The target was COG0720 6-pyruvoyl-tetrahydropterin synthase.

Target sequence: MQTSAIRQIGFDAGHRVHGHESKCATFHGHRYTAEIYCKAIEGALDGLGRVIDFSVIKTKIGAWIDTHWDHAMVVWKNDPDLPHIKACTGFKPVFECDFNPTAENMAAFLLNHVCPSLLTNTGVIVHRIRLWETPNCYVEVDLC

Starting minibinder sequence: ETITIKVPEELQEEIYFDMIDFLARLGEFHLYQRGNKHYLEGSDKRFRYRLIRDGDDWYLEISRR

The two are predicted to dock like this:
Amino acid sequence: MQTSAIRQIGFDAGHRVHGHESKCATFHGHRYTAEIYCKAIEGALDGLGRVIDFSVIKTKIGAWIDTHWDHAMVVWKNDPDLPHIKACTGFKPVFECDFNPTAENMAAFLLNHVCPSLLTNTGVIVHRIRLWETPNCYVEVDLC
Amino acid sequence: ETITIKVPEELQEEIYFDMIDFLARLGEFHLYQRGNKHYLEGSDKRFRYRLIRDGDDWYLEISRR
Repeated sequence: MQTSAIRQIGFDAGHRVHGHESKCATFHGHRYTAEIYCKAIEGALDGLGRVIDFSVIKTKIGAWIDTHWDHAMVVWKNDPDLPHIKACTGFKPVFECDFNPTAENMAAFLLNHVCPSLLTNTGVIVHRIRLWETPNCYVEVDLC
Repeated sequence: ETITIKVPEELQEEIYFDMIDFLARLGEFHLYQRGNKHYLEGSDKRFRYRLIRDGDDWYLEISRR
């Protein structure tokens, strides 16, 4: 039996999917909600009967999102419009990434790169990310 | 019918972030440039909301759709 602890983290991010022919090819943003699914690496609950303190998910993963994606534009580093976007964004640097910033790729980046680095020495891993791009649409990525 | 409010310089950062939060919760926000002005825009069923940035002169605009 495996127990997962889940925390939701909301953020407002703009993005541009380069090459898309729909409205996603415009400079626009949404309220995202990331569901962070944690489990203990050894499968055991802690001394208080928890997978992890939910506040640790907020202070580690939430803080990263607040710094890098919240109220920011997430843009492929080779997007030809990158200089224009930088001129438009105001007070936070553009998050320049190595991928086309679809919800699928953003969720995969959290799962495979961000979360592992932030949970080092906690005994806990993130094994699933569900990323809501709107209240009606999400993507889900799993380690397994 | 349009209401326009000049944004004091000391409130520009707070208003920029608050507008993003407000518009994203309505559904979505848009960033674009027209001429020398930068726009942060969104709408609900009745109104269009814009933060218009003309260099150091910033305006909040609310207009009927």

Every structure and effect described here was computed by a prediction model rather than measured.

## Mutant 1: positions 13 and 29

Aspartate in place of the binder's Glu13, with tryptophan in place of Phe29, was predicted to bind worse. Asp13, in the first helix, still touched target Phe91. Trp29, in the second strand, kept the contacts with target Ala13, Gly14 and Gly29 and added Met73. However, the binder's Ala24 lost touch with target Arg31, perhaps because the larger ring shifted the fit. The starting design remained the parent.

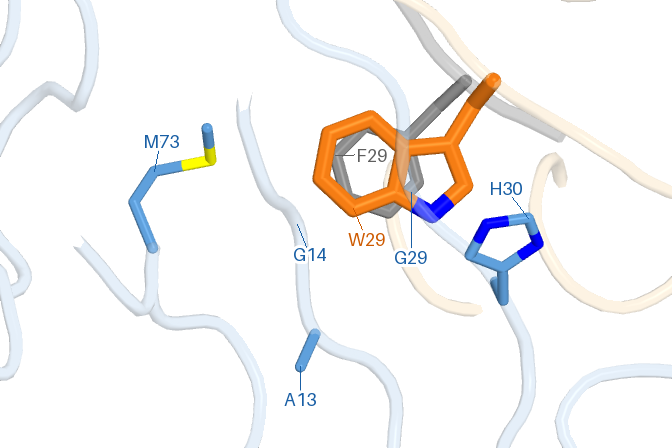
Tryptophan in place of Phe29 near target Ala13, Gly14, Gly29 and Met73, with the old side chain gray, the new one orange and target residues blue. Dashes in these pictures mark polar contacts in a single prediction; the discussion ignores those that don't recur across predictions.

## Mutant 2: position 21

With serine in place of the binder's Asp21, predicted affinity climbed. The aspartate, in the first helix, had sat close to the like charge of target Asp12. Serine hydrogen-bonded to both Asp12 and target His71, so a small, neutral hydroxyl probably turned a repulsion into an attraction. This mutant became the parent.

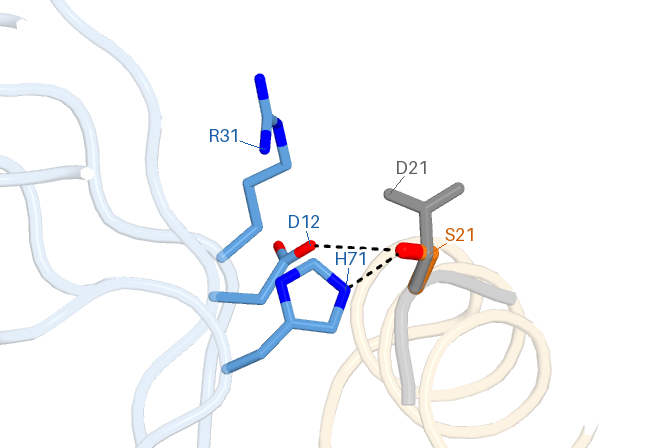
Serine in place of Asp21, with target Asp12, Arg31 and His71.

## Mutant 3: positions 30 and 58

Phenylalanine in place of His30 and tyrosine in place of Trp58 in the binder were together expected to raise affinity. Both new rings kept the old partners: target His28 for position 30, and target Phe91 for position 58 in the fifth strand. The binder's Arg53 moved its hydrogen bond from the backbone of target Cys88 to that of Ala87. These contacts did not clearly explain the gain, and neither mutation could be credited alone. Both were carried forward.

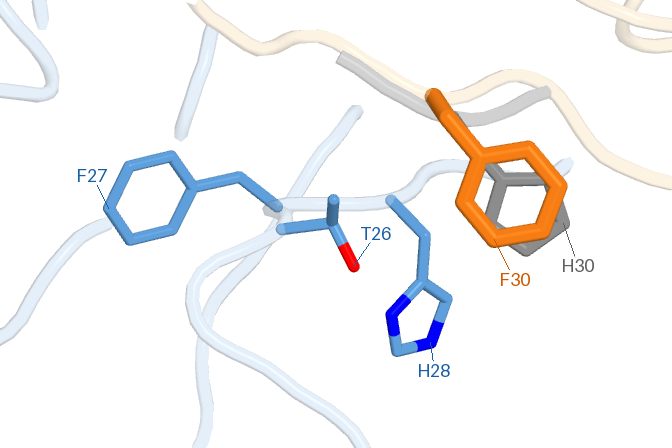
Phenylalanine in place of His30, with target Thr26, Phe27 and His28.

## Mutant 4: positions 29 and 31

In this model, tyrosine in place of Phe29 and histidine in place of Leu31 left the binder far worse at binding. The parent's two residues had made backbone hydrogen bonds to target Gly29 and Phe27, with Leu31 also resting on target Met73. The mutant could not be placed reliably on the target. Adding polar groups to this nonpolar strand surface may have been costly, and the pair was dropped.

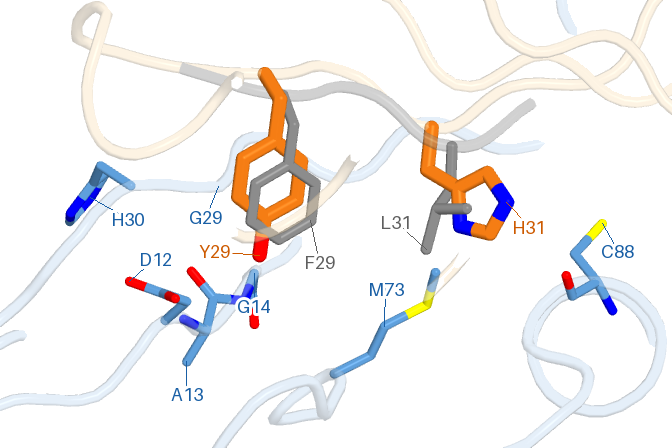
Tyrosine in place of Phe29 and histidine in place of Leu31, with target Ala13, Gly14, Gly29 and Met73.

## Mutant 5: position 25

Alanine in place of the binder's Arg25 was predicted to be affinity-neutral. The arginine, in the first helix, had formed a salt bridge with target Asp12 while lying against the like-charged target Arg31. Alanine gave up both the attraction and the repulsion, which may have cancelled, and the binder's Ser21 gained a backbone hydrogen bond to Arg31. The parent was kept.

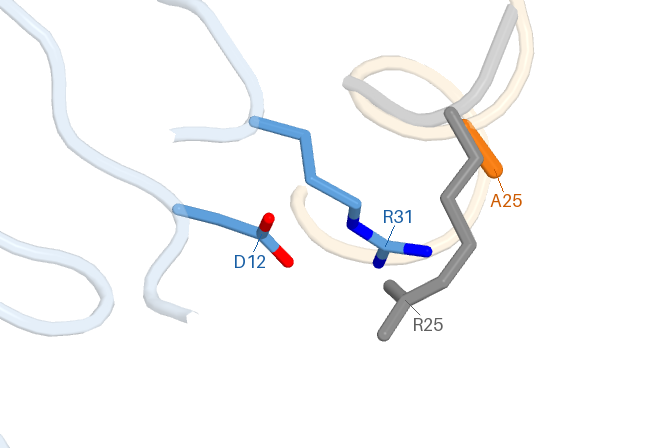
Alanine in place of Arg25, with target Asp12 and Arg31.

## Mutant 6: positions 25 and 28

For glycine in place of the binder's Arg25, with leucine in place of Glu28, the prediction was no real difference. Glycine lost the salt bridge and only grazed target Arg31. In the following loop, Leu28 kept the glutamate's contact with target His28 but not with target His30. Neither charged side chain seemed essential, and the parent stayed.

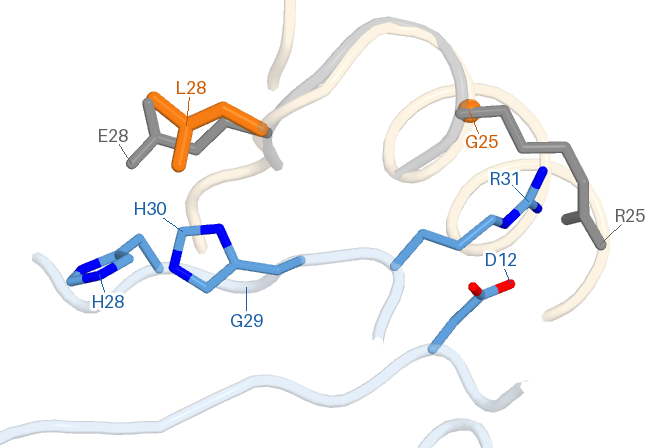
Glycine in place of Arg25 and leucine in place of Glu28, with target Asp12, His28, His30 and Arg31.

## Mutant 7: position 13

With lysine in place of the binder's Glu13, predicted affinity was preserved. Lysine lay against target Phe91 as glutamate had. Since reversing the charge mattered little, the contact probably relied on the hydrocarbon stretch that both side chains share. The parent was unchanged.

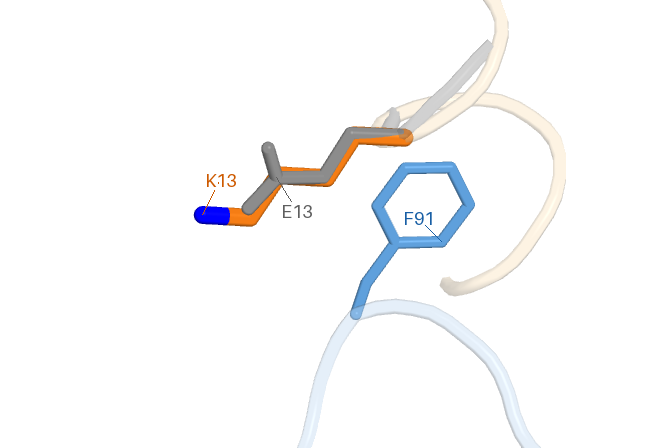
Lysine in place of Glu13, with target Phe91.

## Mutant 8: position 13

Arginine in place of the binder's Glu13 was expected to leave affinity intact. It maintained the contact with target Phe91 and added a hydrogen bond to that residue's backbone. Such a bond may gain little when it merely replaces one to water. Glutamate was retained.

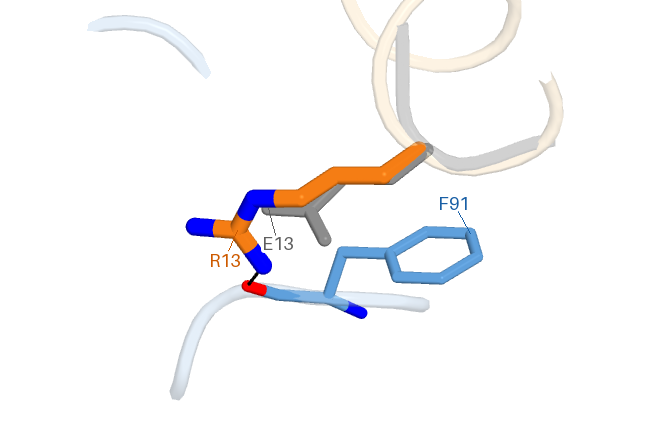
Arginine in place of Glu13, with target Phe91.

## Mutant 9: position 17

In this model, asparagine in place of Phe17 left the binder no better or worse at binding. This helix position kept its contact and backbone hydrogen bond with target His71 but no longer reached target Phe91 or Lys92. The ring's additional contacts apparently contributed little. The parent was kept.

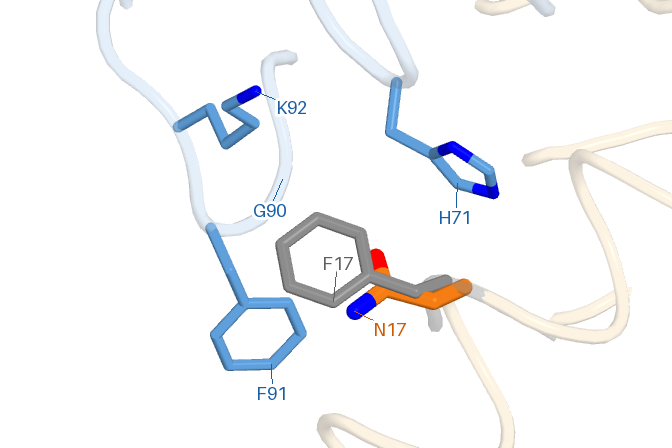
Asparagine in place of Phe17, with target His71, Phe91 and Lys92.

## Mutant 10: positions 31 and 58

Phenylalanine in place of both Leu31 and Tyr58 in the binder was predicted to be affinity-neutral. Phe31 preserved the backbone bond to target Phe27 and extended its packing from target Met73 to Phe27 and Thr89. Phe58 still met target Phe91 without the hydroxyl. Both sites seemed to tolerate a different hydrophobic side chain, but neither mutation was adopted.

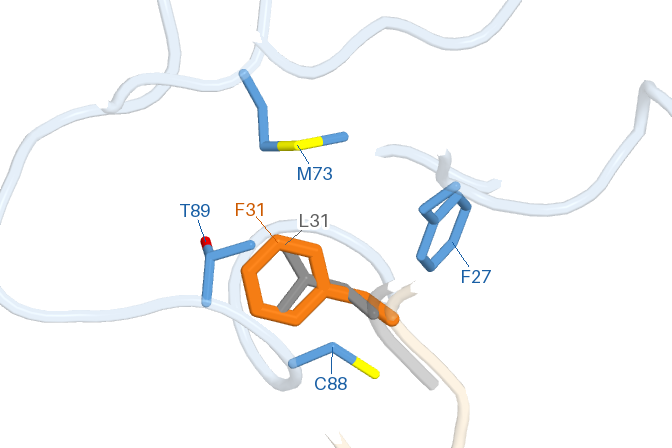
Phenylalanine in place of Leu31, with target Phe27, Met73, Cys88 and Thr89.

## Mutant 11: positions 25 and 29

For tryptophan in place of both Arg25 and Phe29 in the binder, the prediction was weaker binding. Trp25 lost the salt bridge and found no stable partner, while Trp29 again added target Met73 to the original contacts. Arg25 had been dispensable before, so the enlarged ring at 29 was the likelier cause, although it was never tested alone. The parent stayed.

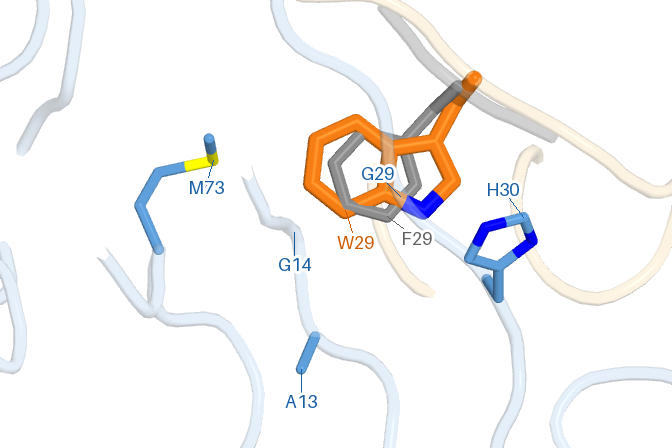
Tryptophan in place of Phe29, with target Ala13, Gly14, Gly29 and Met73.

## Mutant 12: position 29

With threonine in place of the binder's Phe29, predicted affinity fell steeply. Packing against target Ala13, Gly14 and Gly29 vanished, and the backbone bond moved from Gly29 to target Phe27. The binder's Ala24 also left target Asp12 and Arg31 for Gly29 and His30. Small target residues leave room for a flat ring, and this single mutation suggested that filling that room held the binder in position. Phenylalanine was retained.

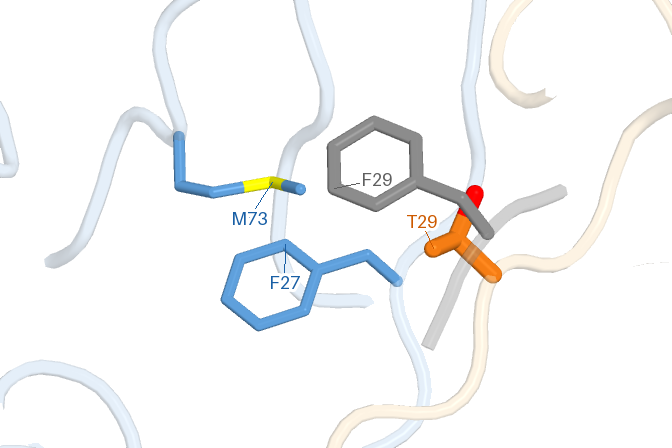
Threonine in place of Phe29, with target Phe27 and Met73 and the old binder laid onto the new pose.

## Mutant 13: positions 16 and 29

Serine in place of Tyr16 and alanine in place of Phe29 in the binder were expected to lower affinity greatly. Tyr16, in the first helix, had covered target Gly90 and Phe91 and hydrogen-bonded to the Gly90 backbone. With both rings gone, the model found no dependable binding arrangement. Losing Phe29 could have been enough, so the value of Tyr16 remained uncertain. The pair was dropped.

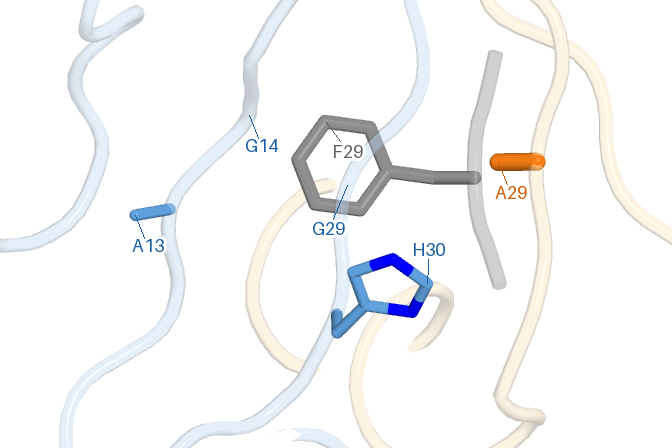
Alanine in place of Phe29, laid onto the parent's pose, with target Ala13, Gly14 and Gly29.

## Mutant 14: positions 25 and 30

In this model, leucine in place of Arg25 and tyrosine in place of Phe30 left binding about the same. The binder's Leu25 still leaned on target Arg31 but could not form the salt bridge to Asp12. Tyr30 met target His28 as phenylalanine had, suggesting room for a hydroxyl there. The parent was unchanged.

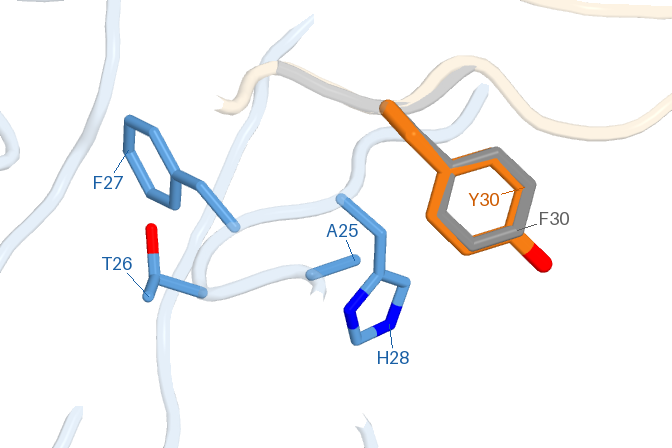
Tyrosine in place of Phe30, with target Ala25, Thr26, Phe27 and His28.

## Mutant 15: positions 33 and 38

Arginine in place of the binder's Gln33, with valine in place of His38, was predicted to be affinity-enhancing. Gln33, in the second strand, had only brushed target His84 and Cys88, whereas the longer arginine lay against His84. Val38, in the third strand, kept the Cys88 contact but lost a hydrogen bond to the target's Ala87 backbone.

Elsewhere, the binder's Leu31 gained target Cys88 and Thr89, and Glu28 hydrogen-bonded to target His28. The pair may have let the sheet settle more snugly, and both mutations entered the parent.

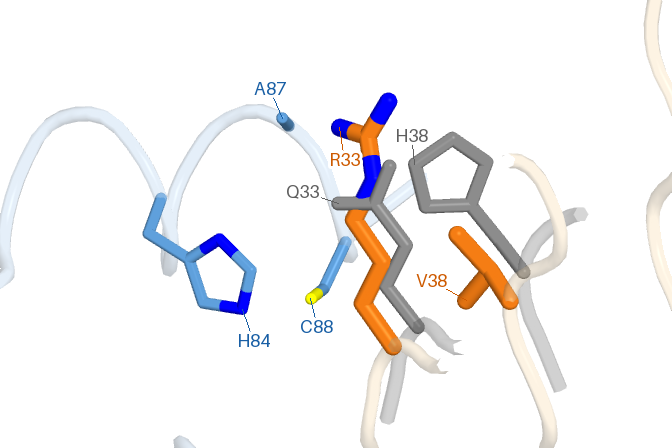
Arginine in place of Gln33 and valine in place of His38, with target His84, Ala87 and Cys88.

## Mutant 16: positions 25 and 29

For glutamine in place of the binder's Arg25, with glutamate in place of Phe29, the prediction was much weaker binding. Gln25 lost the salt bridge. Glu29 touched only target Gly29, without the backbone bond, and the neighbouring Glu28 lost target His28. A flexible, charged side chain was probably a poor substitute for the ring. The parent stayed.

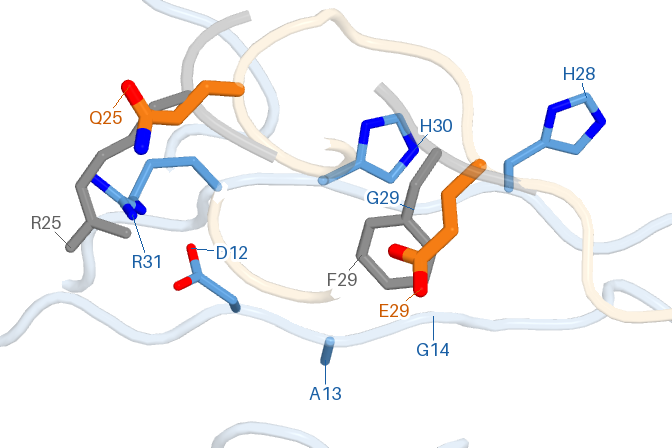
Glutamine in place of Arg25 and glutamate in place of Phe29, with target Asp12, Ala13, Gly14, Gly29 and Arg31.

## Mutant 17: positions 30 and 33

With histidine in place of the binder's Phe30 and glutamate in place of Arg33, predicted affinity held steady. His30 kept target His28 but lost Thr26, and Glu33 touched target Cys88 instead of His84. Unless the two effects offset each other, the earlier gains required neither phenylalanine at 30 nor a positive charge at 33. The parent was kept.

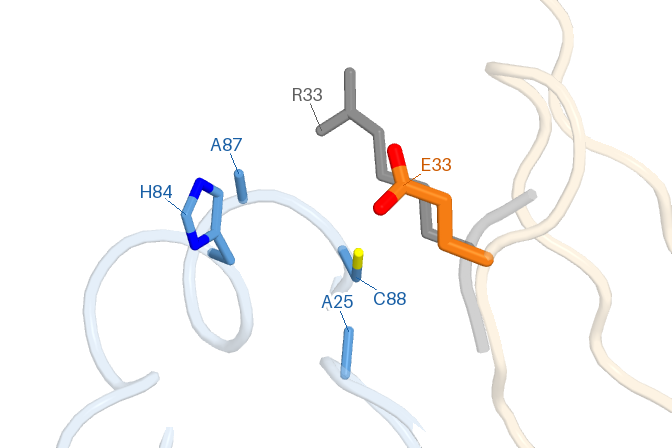
Glutamate in place of Arg33, with target His84, Ala87 and Cys88.

## Mutant 18: positions 17 and 25

Asparagine in place of Phe17 and serine in place of Arg25 in the binder were expected to leave affinity intact. Asn17 again held only target His71, while Ser25 gave up the salt bridge and scarcely reached target Arg31. The binder's Ser21 gained a backbone bond to Arg31. These two tolerant positions thus appeared tolerant in combination too, and the parent was unchanged.

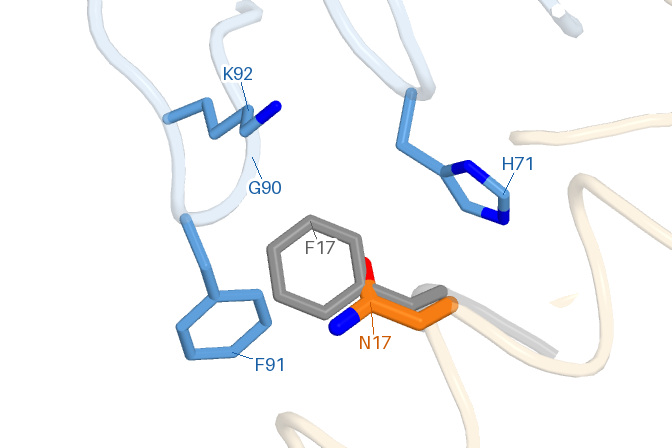
Asparagine in place of Phe17, with target His71, Phe91 and Lys92.

## Mutant 19: position 13

In this model, asparagine in place of Glu13 left the binder worse at binding. The shorter side chain hardly reached target Phe91. The binder's Tyr58 also lost Phe91, while Phe17 and Leu31 lost target Lys92 and Thr89. With lysine and arginine tolerated, and aspartate part of a weaker pair, length seemed more important here than charge. Glutamate was retained.

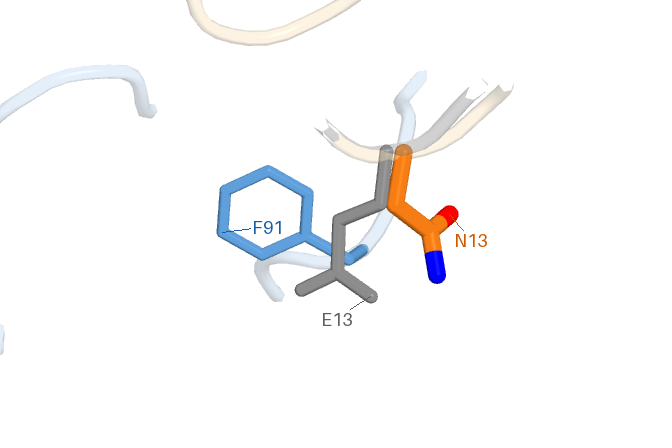
Asparagine in place of Glu13, with target Phe91.

## The final design

Mutant 15 was the best overall, with a confidently modelled interface and far better predicted binding than the start. It carried Ser21, Phe30, Arg33, Val38 and Tyr58.

Final sequence: ETITIKVPEELQEEIYFDMISFLARLGEFFLYRRGNKVYLEGSDKRFRYRLIRDGDDYYLEISRR

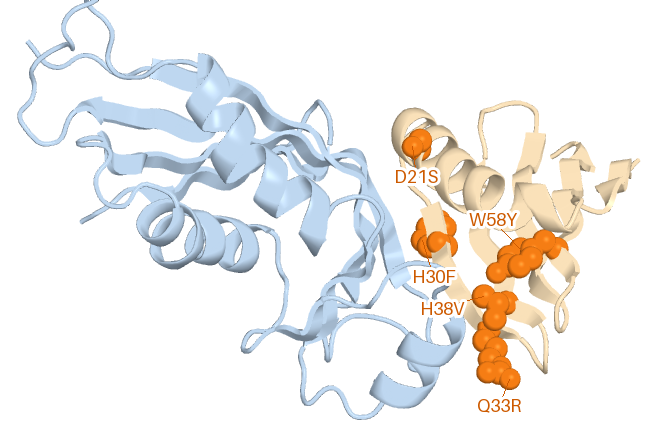
The final complex, with the target pale blue, the binder pale orange and side chains that differ from the start as orange spheres.

## What the predictions favored

Above all, the predictions favored phenylalanine at binder position 29, over target Ala13, Gly14 and Gly29, with positions 29 and 31 pairing with the target's backbone. Every mutant that replaced this ring fared worse. Position 31 suited leucine or phenylalanine against target Met73, and position 21 favored a small hydrogen-bonding side chain beside target Asp12 and His71.

Around target Phe91, the predictions favored a long side chain at binder position 13 and a ring at 58. Phe30 with Tyr58, and Arg33 with Val38, helped as pairs, while binder positions 17, 25 and 28 tolerated change. The things to avoid were an acid at 21, a short side chain at 13, and anything smaller, bulkier or more polar than phenylalanine at 29.